The target was a DUF985 domain-containing protein.

Target sequence: MPLTAEQIIEMLELSPHPEGGHYRQTWAADAPEGTRPAGTCIYFLLKAGEQSHWHRVDAAEIWLWHAGAPLVLSLSATDEGPKQDLPLGPDLAAGERPQLVVPPGHWQAARSTGDWTLVSCTVSPGFRFEGFTLAPPEFDIP

Starting antibody Fv, with each chain numbered sequentially: VH: QVQLVQSGAEVKKPGASVKVSCKAFGYTFTHYDIHWVRQAPGQGLEWVGWISPDKGKTNYAQKFQGRVTMTRDTSISTAYMELSRLRSDDTAVYYCARLEPEMQKSDIWGQGTMVTVSS VL: DIQMTQSPSSVSASVGDRVTIACRASESKKIFVNWYQQRPGKAPQLLIYANMFLQSGVPSRFSGSGSGTDFTLTINSLQPEDFATYYCQQAGKEPVTFGGGTKLEIK

Predicted starting complex, target first:
């Protein structure tokens, strides 16, 4: 029997993220007190009908596909767009890529194309909320 | 069910030490941080420090540096806070809480441990 | 350290009222605020995280808003179980700091 999103959330101990979806930080690089880690990593799960809402971080973010349906990763360097929609997934022949990079400061959003998608997201230098910007709910980039 | 269960109330004299335990149930202990927050009678919440159970790394509020030690035993999913050289203004309820590192939110709290320092 | 100033320190209200509690940060750095409810004799419980997101199981009559240095918790249509003390907590900059609390009393 294939796993459900709810089973994965329980097994991986994921919690809701403010951007949407479910996550848990699995790693932060060791760093001296008061300094920013070289990197952080989370598991991230999106279910059917959920979105990772438009957000940006002050560091490079890499999305790494693990399982489930392909995911559409949307990027924009500007508030006005147009956005670029990129398929994150395992089917290389169909033009999907299992790894995609979001440059620092670029807007990003995501949605699963099926029942769920499980990824990892790395942030280098490591995630900090000070560098995280979540757009208002009505914000969209054409 | 996810919960944190703390050791029982303590009565201490000035100059003594107290060690409060906080046992985790229903989740993987090393996946989240634990922080300690105290509340003197009729007062607000005051942060004491945190420990990362995975590696034992700690951070203490400046006010408690030199008097507090936070430890853990991962084999029994338990965190500890020890406060030394107690004085009457250390009388408070001491809470442990699970700390999610990205959002710095505490979704699970222990029931609290009353520590009374009689002068 | 970022100091969080809550106002008012107490408020009297009736069941069904709307109440707004304010929390102000001493610095305008990019921070966010989490909100906790504490009933008498109980541990705090998380209500709102990252300024405006409801923790799982929290009724929709609770809402949060704000940015910069000014943050609010709003309770629409107060219920008897809402009479408690409320704390804001800044996040995003260490050390974690709490507001002084707002006691919500039944009128």
């Amino acid at each position: 029997m294939p796993l459900t999103a709810e089973q994965i959330i329980e097994m991986l101990e994921l919690s809701p993220h403010p951007e949407g979806g479910h996550y848990r930080q699995t790693w932060a690089a060791d760093a001296p007190e008061g300094t920013r880690p070289a990197g952080t990593c989370i598991y991230f799960l999106l279910k059917a009908g959920e979105q990772s809402h438009w957000h940006r971080v002050d560091a490079a973010e890499i999305w790494l596909w693990h399982a489930g349906a392909p995911l559409v990763l949307s990027l924009s360097a500007t508030d006005e767009g147009p956005k670029q929609d990129l398929p994150l997934g395992p089917d290389l022949a169909a033009g999907e890529r299992p790894q995609l990079v979001v440059p620092p400061g670029h807007w990003q959003a995501a949605r699963s194309t099926g029942d769920w998608t499980l990824v990892s997201c790395t942030v280098s230098p490591g995630f900090r909320f000070e560098g995280f910007t979540l757009a208002p709910p009505e914000f969209d980039i054409p | 069910q996810v919960q944190l269960v703390q050791s029982g109330a303590e009565v201490k004299k000035p100059g003594a030490s107290v060690k409060v335990s906080c046992k985790a149930f229903g989740y993987t202990f090393t996946h989240y941080d634990i922080h300690w927050v105290r509340q003197a009678p009729g007062q607000g919440l005051e942060w004491v420090g945190w420990i990362s159970p995975d590696k034992g790394k700690t951070n203490y509020a400046q006010k408690f540096q030199g008097r507090v030690t936070m430890t853990r035993d991962t084999s029994i999913s338990t965190a500890y806070m020890e406060l030394s050289r107690l004085r009457s203004d250390d009388t408070a309820v001491y809470y442990c809480a699970r700390l999610e590192p990205e959002m710095q939110k505490s979704d699970i709290w222990g029931q609290g441990t009353m520590v009374t320092v009689s002068s | 350290d970022i100091q969080m100033t809550q106002s008012p320190s107490s408020v009297s209200a009736s069941v069904g009222d709307r109440v707004t509690i304010a929390c102000r940060a001493s610095e305008s750095k990019k921070i966010f605020v989490n909100w906790y409810q504490q009933r008498p004799g109980k541990a705090p419980q998380l209500l709102i995280y990252a300024n405006m997101f409801l923790q799982s199981g929290v009724p929709s009559r609770f809402s949060g808003s704000g940015s910069g240095t000014d943050f609010t918790l709003t309770i629409n249509s107060l219920q008897p179980e809402d009479f408690a003390t409320y704390y804001c907590q800044q996040a995003g900059k260490e050390p974690v700091t709490f507001g002084g609390g707002t006691k919500l009393e039944i009128k």

Every structure and effect described here was computed by prediction, and none was measured.

The first variant carried VL F32S, in CDR-L1, and predicted affinity decreased sharply. The phenylalanine had rested against target F129, pairing one aromatic ring with another. With serine, the antibody could not be placed reliably on the target. A small polar group may have been a poor neighbour for that ring, though there were no dependable contacts to confirm this. The starting sequence remained the working design.

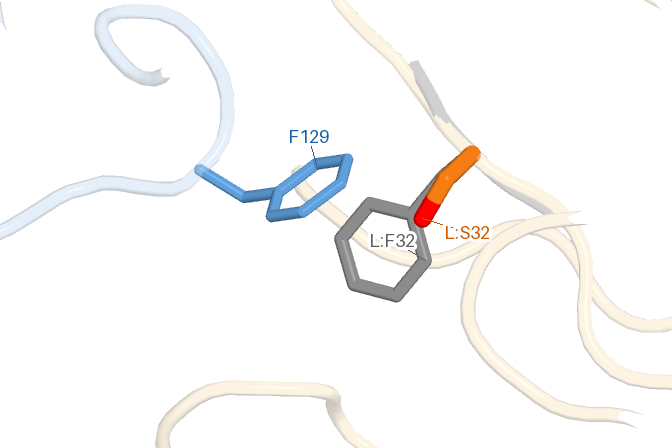
VL F32S laid onto the earlier design's pose beside target F129, with the old side chain in gray, the new one in orange and the target in blue. In every panel, a dashed line is a polar contact in that particular model; a bond that most other predictions lack is treated as absent in the text.

VH E102L, in CDR-H3, was predicted to be severely damaging. The glutamate had hydrogen-bonded to target H17 while lying against target Y23 and F127. Leucine offered similar bulk but no side-chain hydrogen bond, and the prediction settled on no clear binding arrangement. The polar tip therefore seemed important, and glutamate stayed.

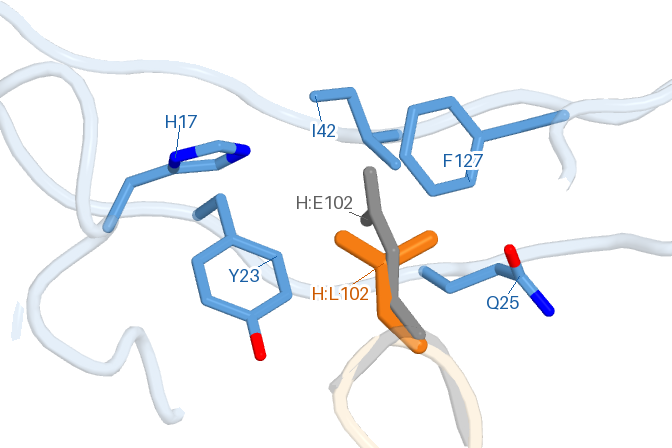
VH E102L with target H17, Y23, Q25, I42 and F127.

With VL G92S, in CDR-L3, predicted affinity increased. The glycine had only grazed target F129, and the serine made no consistent contact with the target, so the contacts did not explain the gain. One possibility was that replacing a flexible glycine steadied the loop. This variant became the working design.

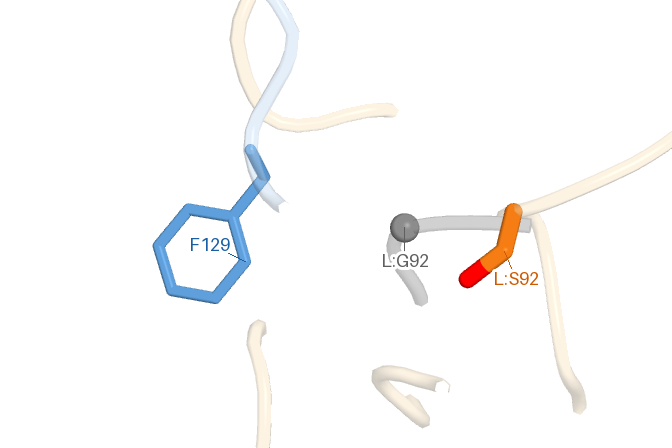
VL G92S near target F129.

The CDR-H3 substitution VH M103F was predicted to be advantageous. Methionine had lain against target H17, P18 and F129. Phenylalanine kept the contacts with P18 and F129 and exchanged H17 for target Y23. A flat, rigid ring plausibly suited this cluster of proline and aromatic side chains better than a flexible chain did. Elsewhere, VH N59 lost its contact with target E33, but the variant still came out ahead and was carried forward.

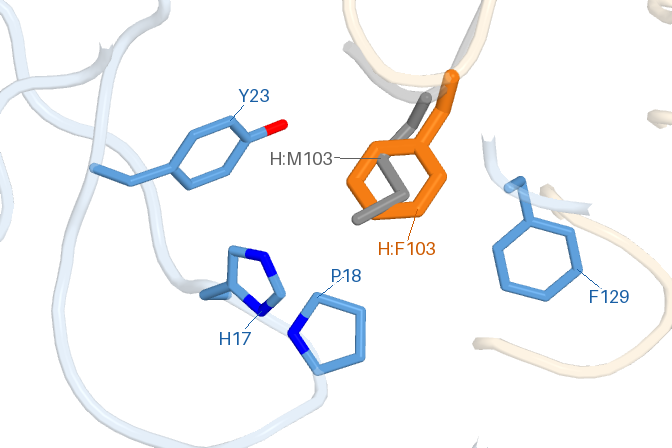
VH M103F among target H17, P18, Y23 and F129.

VL S92Y left predicted affinity about the same. In the working design the serine now brushed target E130, and the much larger tyrosine made fuller contact with that residue. The extra contact brought no evident benefit, perhaps because a charged loop residue offered little greasy surface for a ring to bury. Serine was retained.

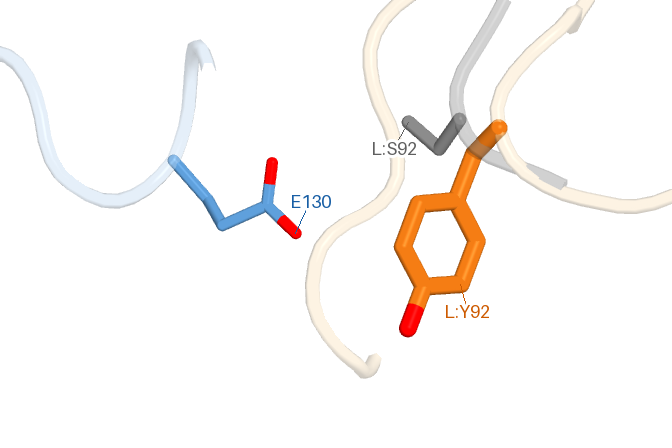
VL S92Y beside target E130.

VH E102L was then tried on the updated working design, where predicted affinity decreased steeply. This time the complex could be inspected. Leucine still lay against target Y23 and F127, as glutamate had, but the hydrogen bond to target H17 was gone. Filling the space was apparently not enough, and the site seemed to need a side chain that could also accept a hydrogen bond. The substitution was set aside.

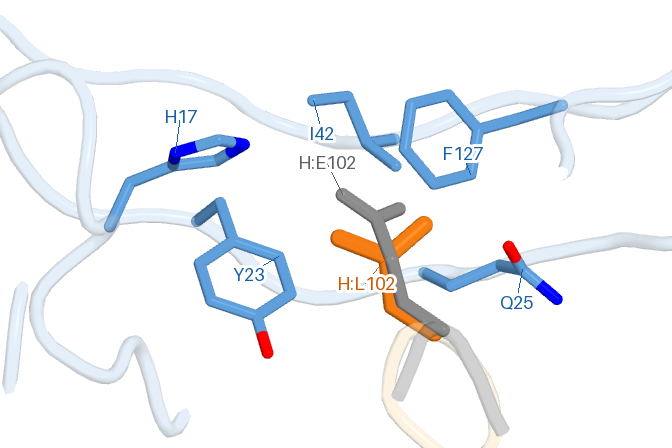
VH E102L and the surrounding target residues H17, Y23, Q25, I42 and F127.

In CDR-H1, VH H31Y increased predicted affinity. Histidine had hydrogen-bonded to target E13 and R24 and had also leaned against R24. Tyrosine gave up those hydrogen bonds and lay against both residues instead. Hydrogen bonds at a protein surface compete with water and can be worth little, so a broader ring covering the carbon stems of these charged side chains may have been the better bargain. The tyrosine joined the working design.

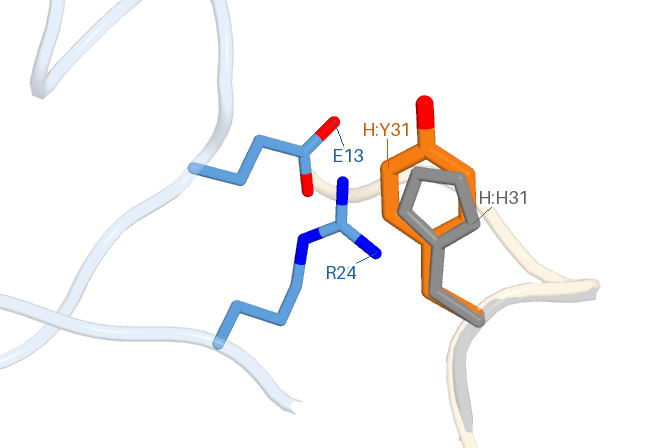
VH H31Y with target E13 and R24.

VL F53I, in CDR-L2, was predicted to be damaging. The phenylalanine had spanned target P18, F129 and L134, whereas isoleucine reached only P18. A separate contact between VL F32 and target E130 also disappeared. Since both side chains were hydrophobic, the difference probably lay in shape, with the shorter, branched isoleucine unable to cover the same patch. Phenylalanine was kept.

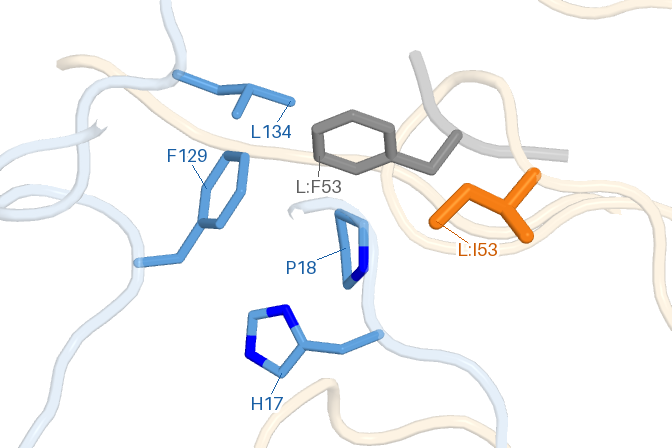
VL F53I near target H17, P18, F129 and L134.

The next variant carried VL F32A, which was predicted to be advantageous. Phenylalanine had touched target F129 and E130, and alanine held on to F129 alone. New contacts appeared elsewhere, however, as VH F103 met target F127 and VL N51 met target F129. Removing the ring may have let neighbouring loops settle closer to the target.

The earlier result with serine at this position therefore could not be read as a simple need for bulk. Alanine's nonpolar methyl group may have suited target F129 better than a hydroxyl, although the two substitutions were also made in different backgrounds. Alanine was carried forward.

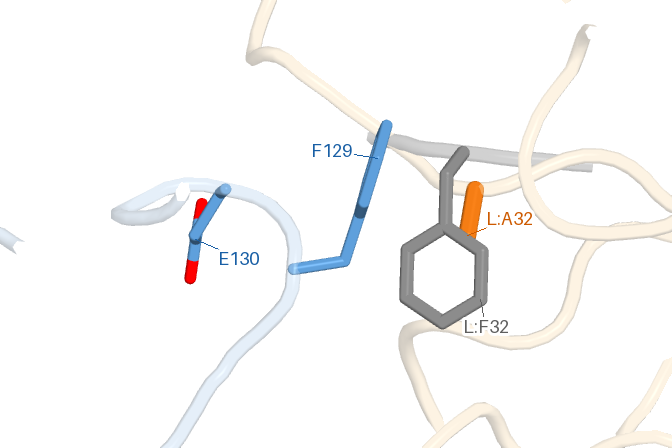
VL F32A beside target F129 and E130.

VH Y31F and VH E102Y were introduced together, and predicted affinity decreased greatly. In the working design, VH Y31 lay against target E13 and R24, while VH E102 touched target Y23 and F127 and now directed its hydrogen bond to target Q25. The variant yielded no trustworthy complex for comparison. The first substitution removed only a hydroxyl, while the second replaced a charged side chain with a bulky ring at a position already sensitive to change. That made VH E102Y the likelier cause, though this variant could not separate them. Neither was kept.

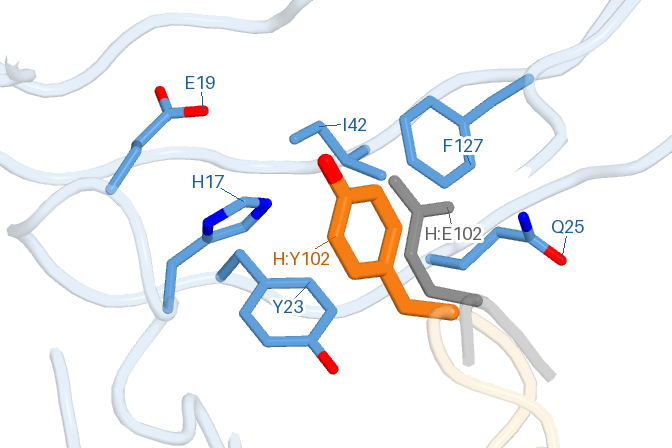
VH E102Y laid onto the earlier design's pose, with target H17, E19, Y23, Q25, I42 and F127.

VH Y31W was predicted to be tolerated, with essentially no change in affinity. Tryptophan lay against target E13 and R24 just as tyrosine had. The larger ring system found no new partner, suggesting that tyrosine already covered the useful surface. The working design stayed as it was.

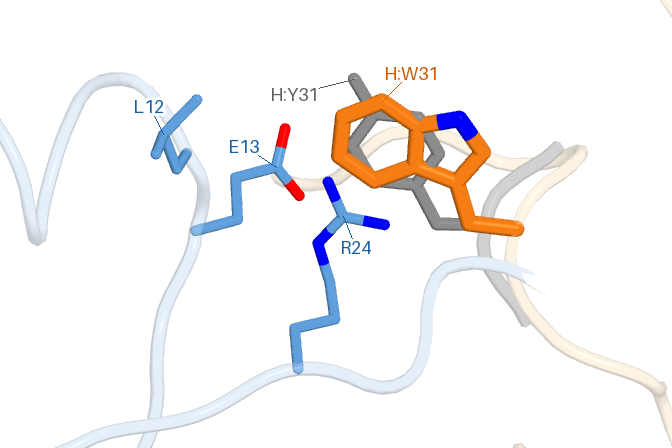
VH Y31W with target L12, E13 and R24.

Pairing VH Y27K with VL A32R was predicted to be strongly damaging. In CDR-H1, the tyrosine had only skimmed target E13, and the lysine formed a backbone hydrogen bond to it. The arginine kept alanine's contact with target F129 and added a salt bridge to target E130. Around them the interface shifted: VH V2 reached target E13, and VH T28 and VH Y32 reached target R24, while VH Y31 lost target E13 and VL N51 lost target F129.

These attractive-looking contacts did not explain so large a decline. The cost of partly burying new charges may have contributed, but neither substitution could be blamed individually. Both were dropped.

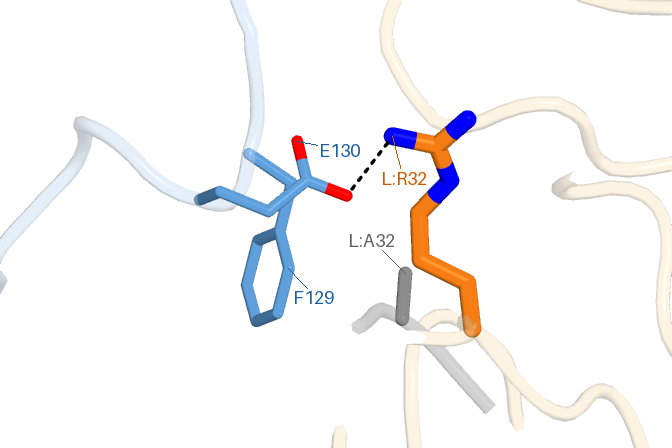
VL A32R beside target F129 and E130.

At a framework position next to CDR-L2, VL Y49R caused a large decrease in predicted affinity. Tyrosine had rested on target P18, in a common pairing of an aromatic face with a proline ring. With arginine, no dependable binding geometry emerged. A flexible, charged side chain may have been a poor replacement against the proline, or it may have disturbed the antibody's own loops. Tyrosine remained.

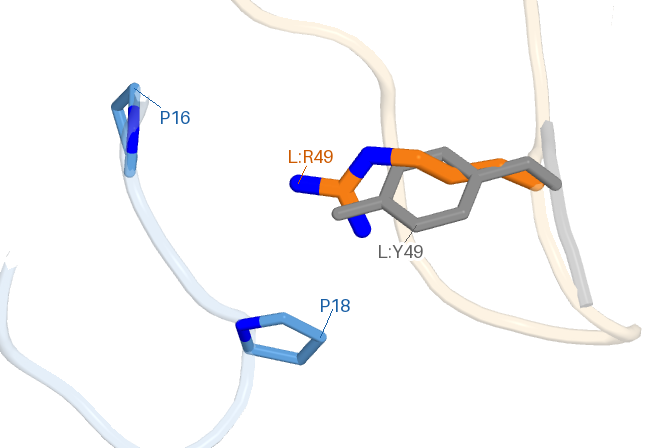
VL Y49R laid onto the earlier design's pose near target P16 and P18.

A variant combining VH Y27F and VH F103Y was predicted to be highly damaging. At VH position 27, either ring made only glancing contact with target E13. VH F103 had lain against target H17, P18, Y23 and F127, and its tyrosine replacement hydrogen-bonded to H17 while touching P18, Y23, F127 and F129 on the target. Next door, VH E102 switched its hydrogen bond from target Q25 to H17.

A hydroxyl in this largely aromatic pocket may have cost more in lost hydration than its new bond repaid. Removing the hydroxyl from VH Y27 could also have affected CDR-H1, so the cause stayed unresolved. The pair was not adopted.

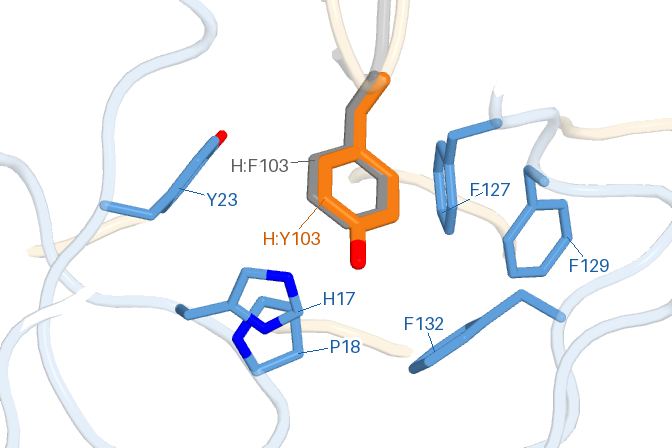
VH F103Y among target H17, P18, Y23, F127, F129 and F132.

With VH Q104K and VH S106L together in CDR-H3, predicted affinity increased. Neither position touched the target consistently before or after, so direct contacts offered no explanation. The substitutions may have influenced the shape of the loop presenting VH E102 and VH F103, but their separate contributions were unknown. Both entered the working design.

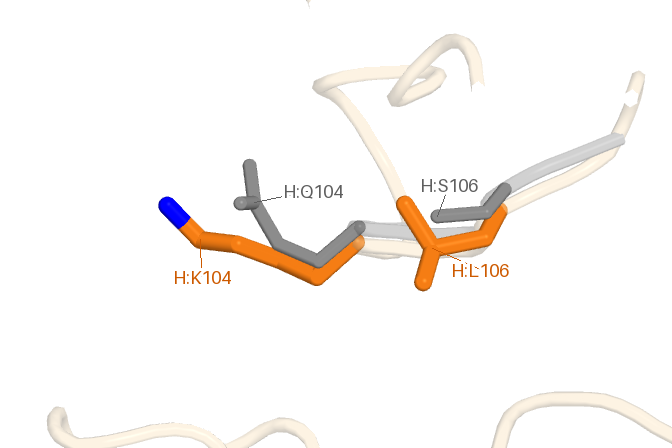
VH Q104K and VH S106L, with no target residue close enough to be drawn.

VL N51S, in CDR-L2, made little difference to predicted affinity. Asparagine had touched target F129, whereas serine had no lasting contact with the target. VL F53 also lost touch with F129, while VH K104 gained a contact there, so the changes around that target ring may have roughly balanced. The working design kept asparagine.

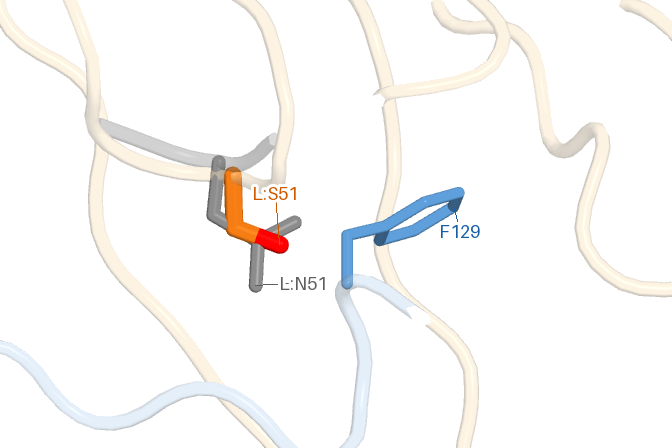
VL N51S near target F129.

The combination of VH Y31F and VL V96I was predicted to be tolerated, leaving affinity about level. Phenylalanine preserved the contacts with target E13 and R24, and VL position 96, in CDR-L3, made no regular contact with the target as either valine or isoleucine. Unless the two effects cancelled, the hydroxyl of VH Y31 was dispensable. This also strengthened the suspicion that VH E102Y had driven the earlier decline when paired with VH Y31F. Neither substitution was carried forward.

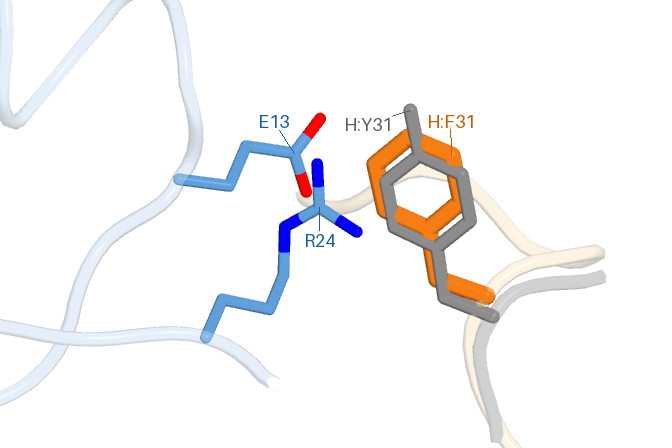
VH Y31F with target E13 and R24.

The best design overall carried VH H31Y, M103F, Q104K and S106L together with VL F32A and G92S. Its predicted affinity was far higher than that of the starting antibody, and its interface was modelled with confidence.

Best design: VH: QVQLVQSGAEVKKPGASVKVSCKAFGYTFTYYDIHWVRQAPGQGLEWVGWISPDKGKTNYAQKFQGRVTMTRDTSISTAYMELSRLRSDDTAVYYCARLEPEFKKLDIWGQGTMVTVSS VL: DIQMTQSPSSVSASVGDRVTIACRASESKKIAVNWYQQRPGKAPQLLIYANMFLQSGVPSRFSGSGSGTDFTLTINSLQPEDFATYYCQQASKEPVTFGGGTKLEIK

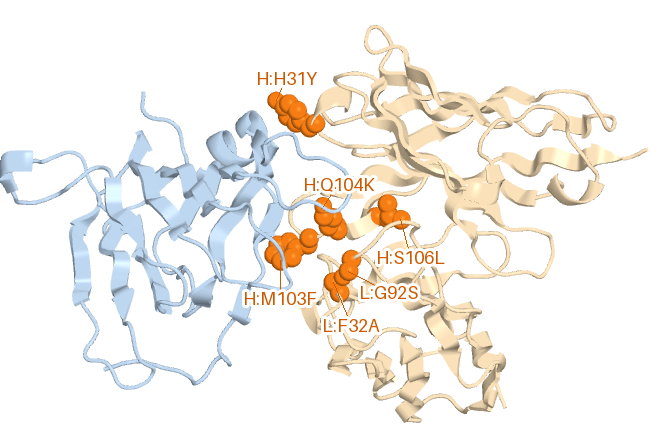
The whole final complex, with the target in pale blue, the binder in pale orange and the side chains that differ from the start as orange spheres.

Taken together, the predictions favored a binder that covered the target's aromatic and proline-rich surface with nonpolar rings. In the best design, VH F103 sat among target H17, P18, Y23, F127 and F129, and VL F53 spanned target P18, F129, F132 and L134. Phenylalanine did better than methionine at the first position and better than isoleucine at the second. Beside this patch, the predictions favored glutamate at VH position 102, where it could lie against target Y23 and F127 while hydrogen-bonding to target H17 or Q25. VH E100 and VH P101 extended the CDR-H3 contact across target Y23 and Q25, though neither was varied.

Around that core, the favored choice at VH position 31 was an aromatic ring larger than histidine against target E13 and R24, with tyrosine, tryptophan and apparently phenylalanine serving about equally. Nearby, VH T28 hydrogen-bonded to target E13. A small nonpolar alanine did best at VL position 32, joining VL A50 and VL N51 against target F129, while VL K30 and VL S92 hydrogen-bonded to target E130 in the final complex. Tyrosine was preferred to arginine at VL position 49, and VH K104 and VH L106 were favored as a pair despite having no steady contact with the target.

The predictions argued against leucine at VH position 102, a shorter branched side chain at VL position 53, arginine at VL position 49 and, at least in the starting background, serine at VL position 32. Tyrosine at VH position 102 or 103 and arginine at VL position 32 were also suspect, although each was tried only alongside another substitution. Across the series, close nonpolar fit with a well-placed glutamate was favored more reliably than added hydrogen bonds or salt bridges.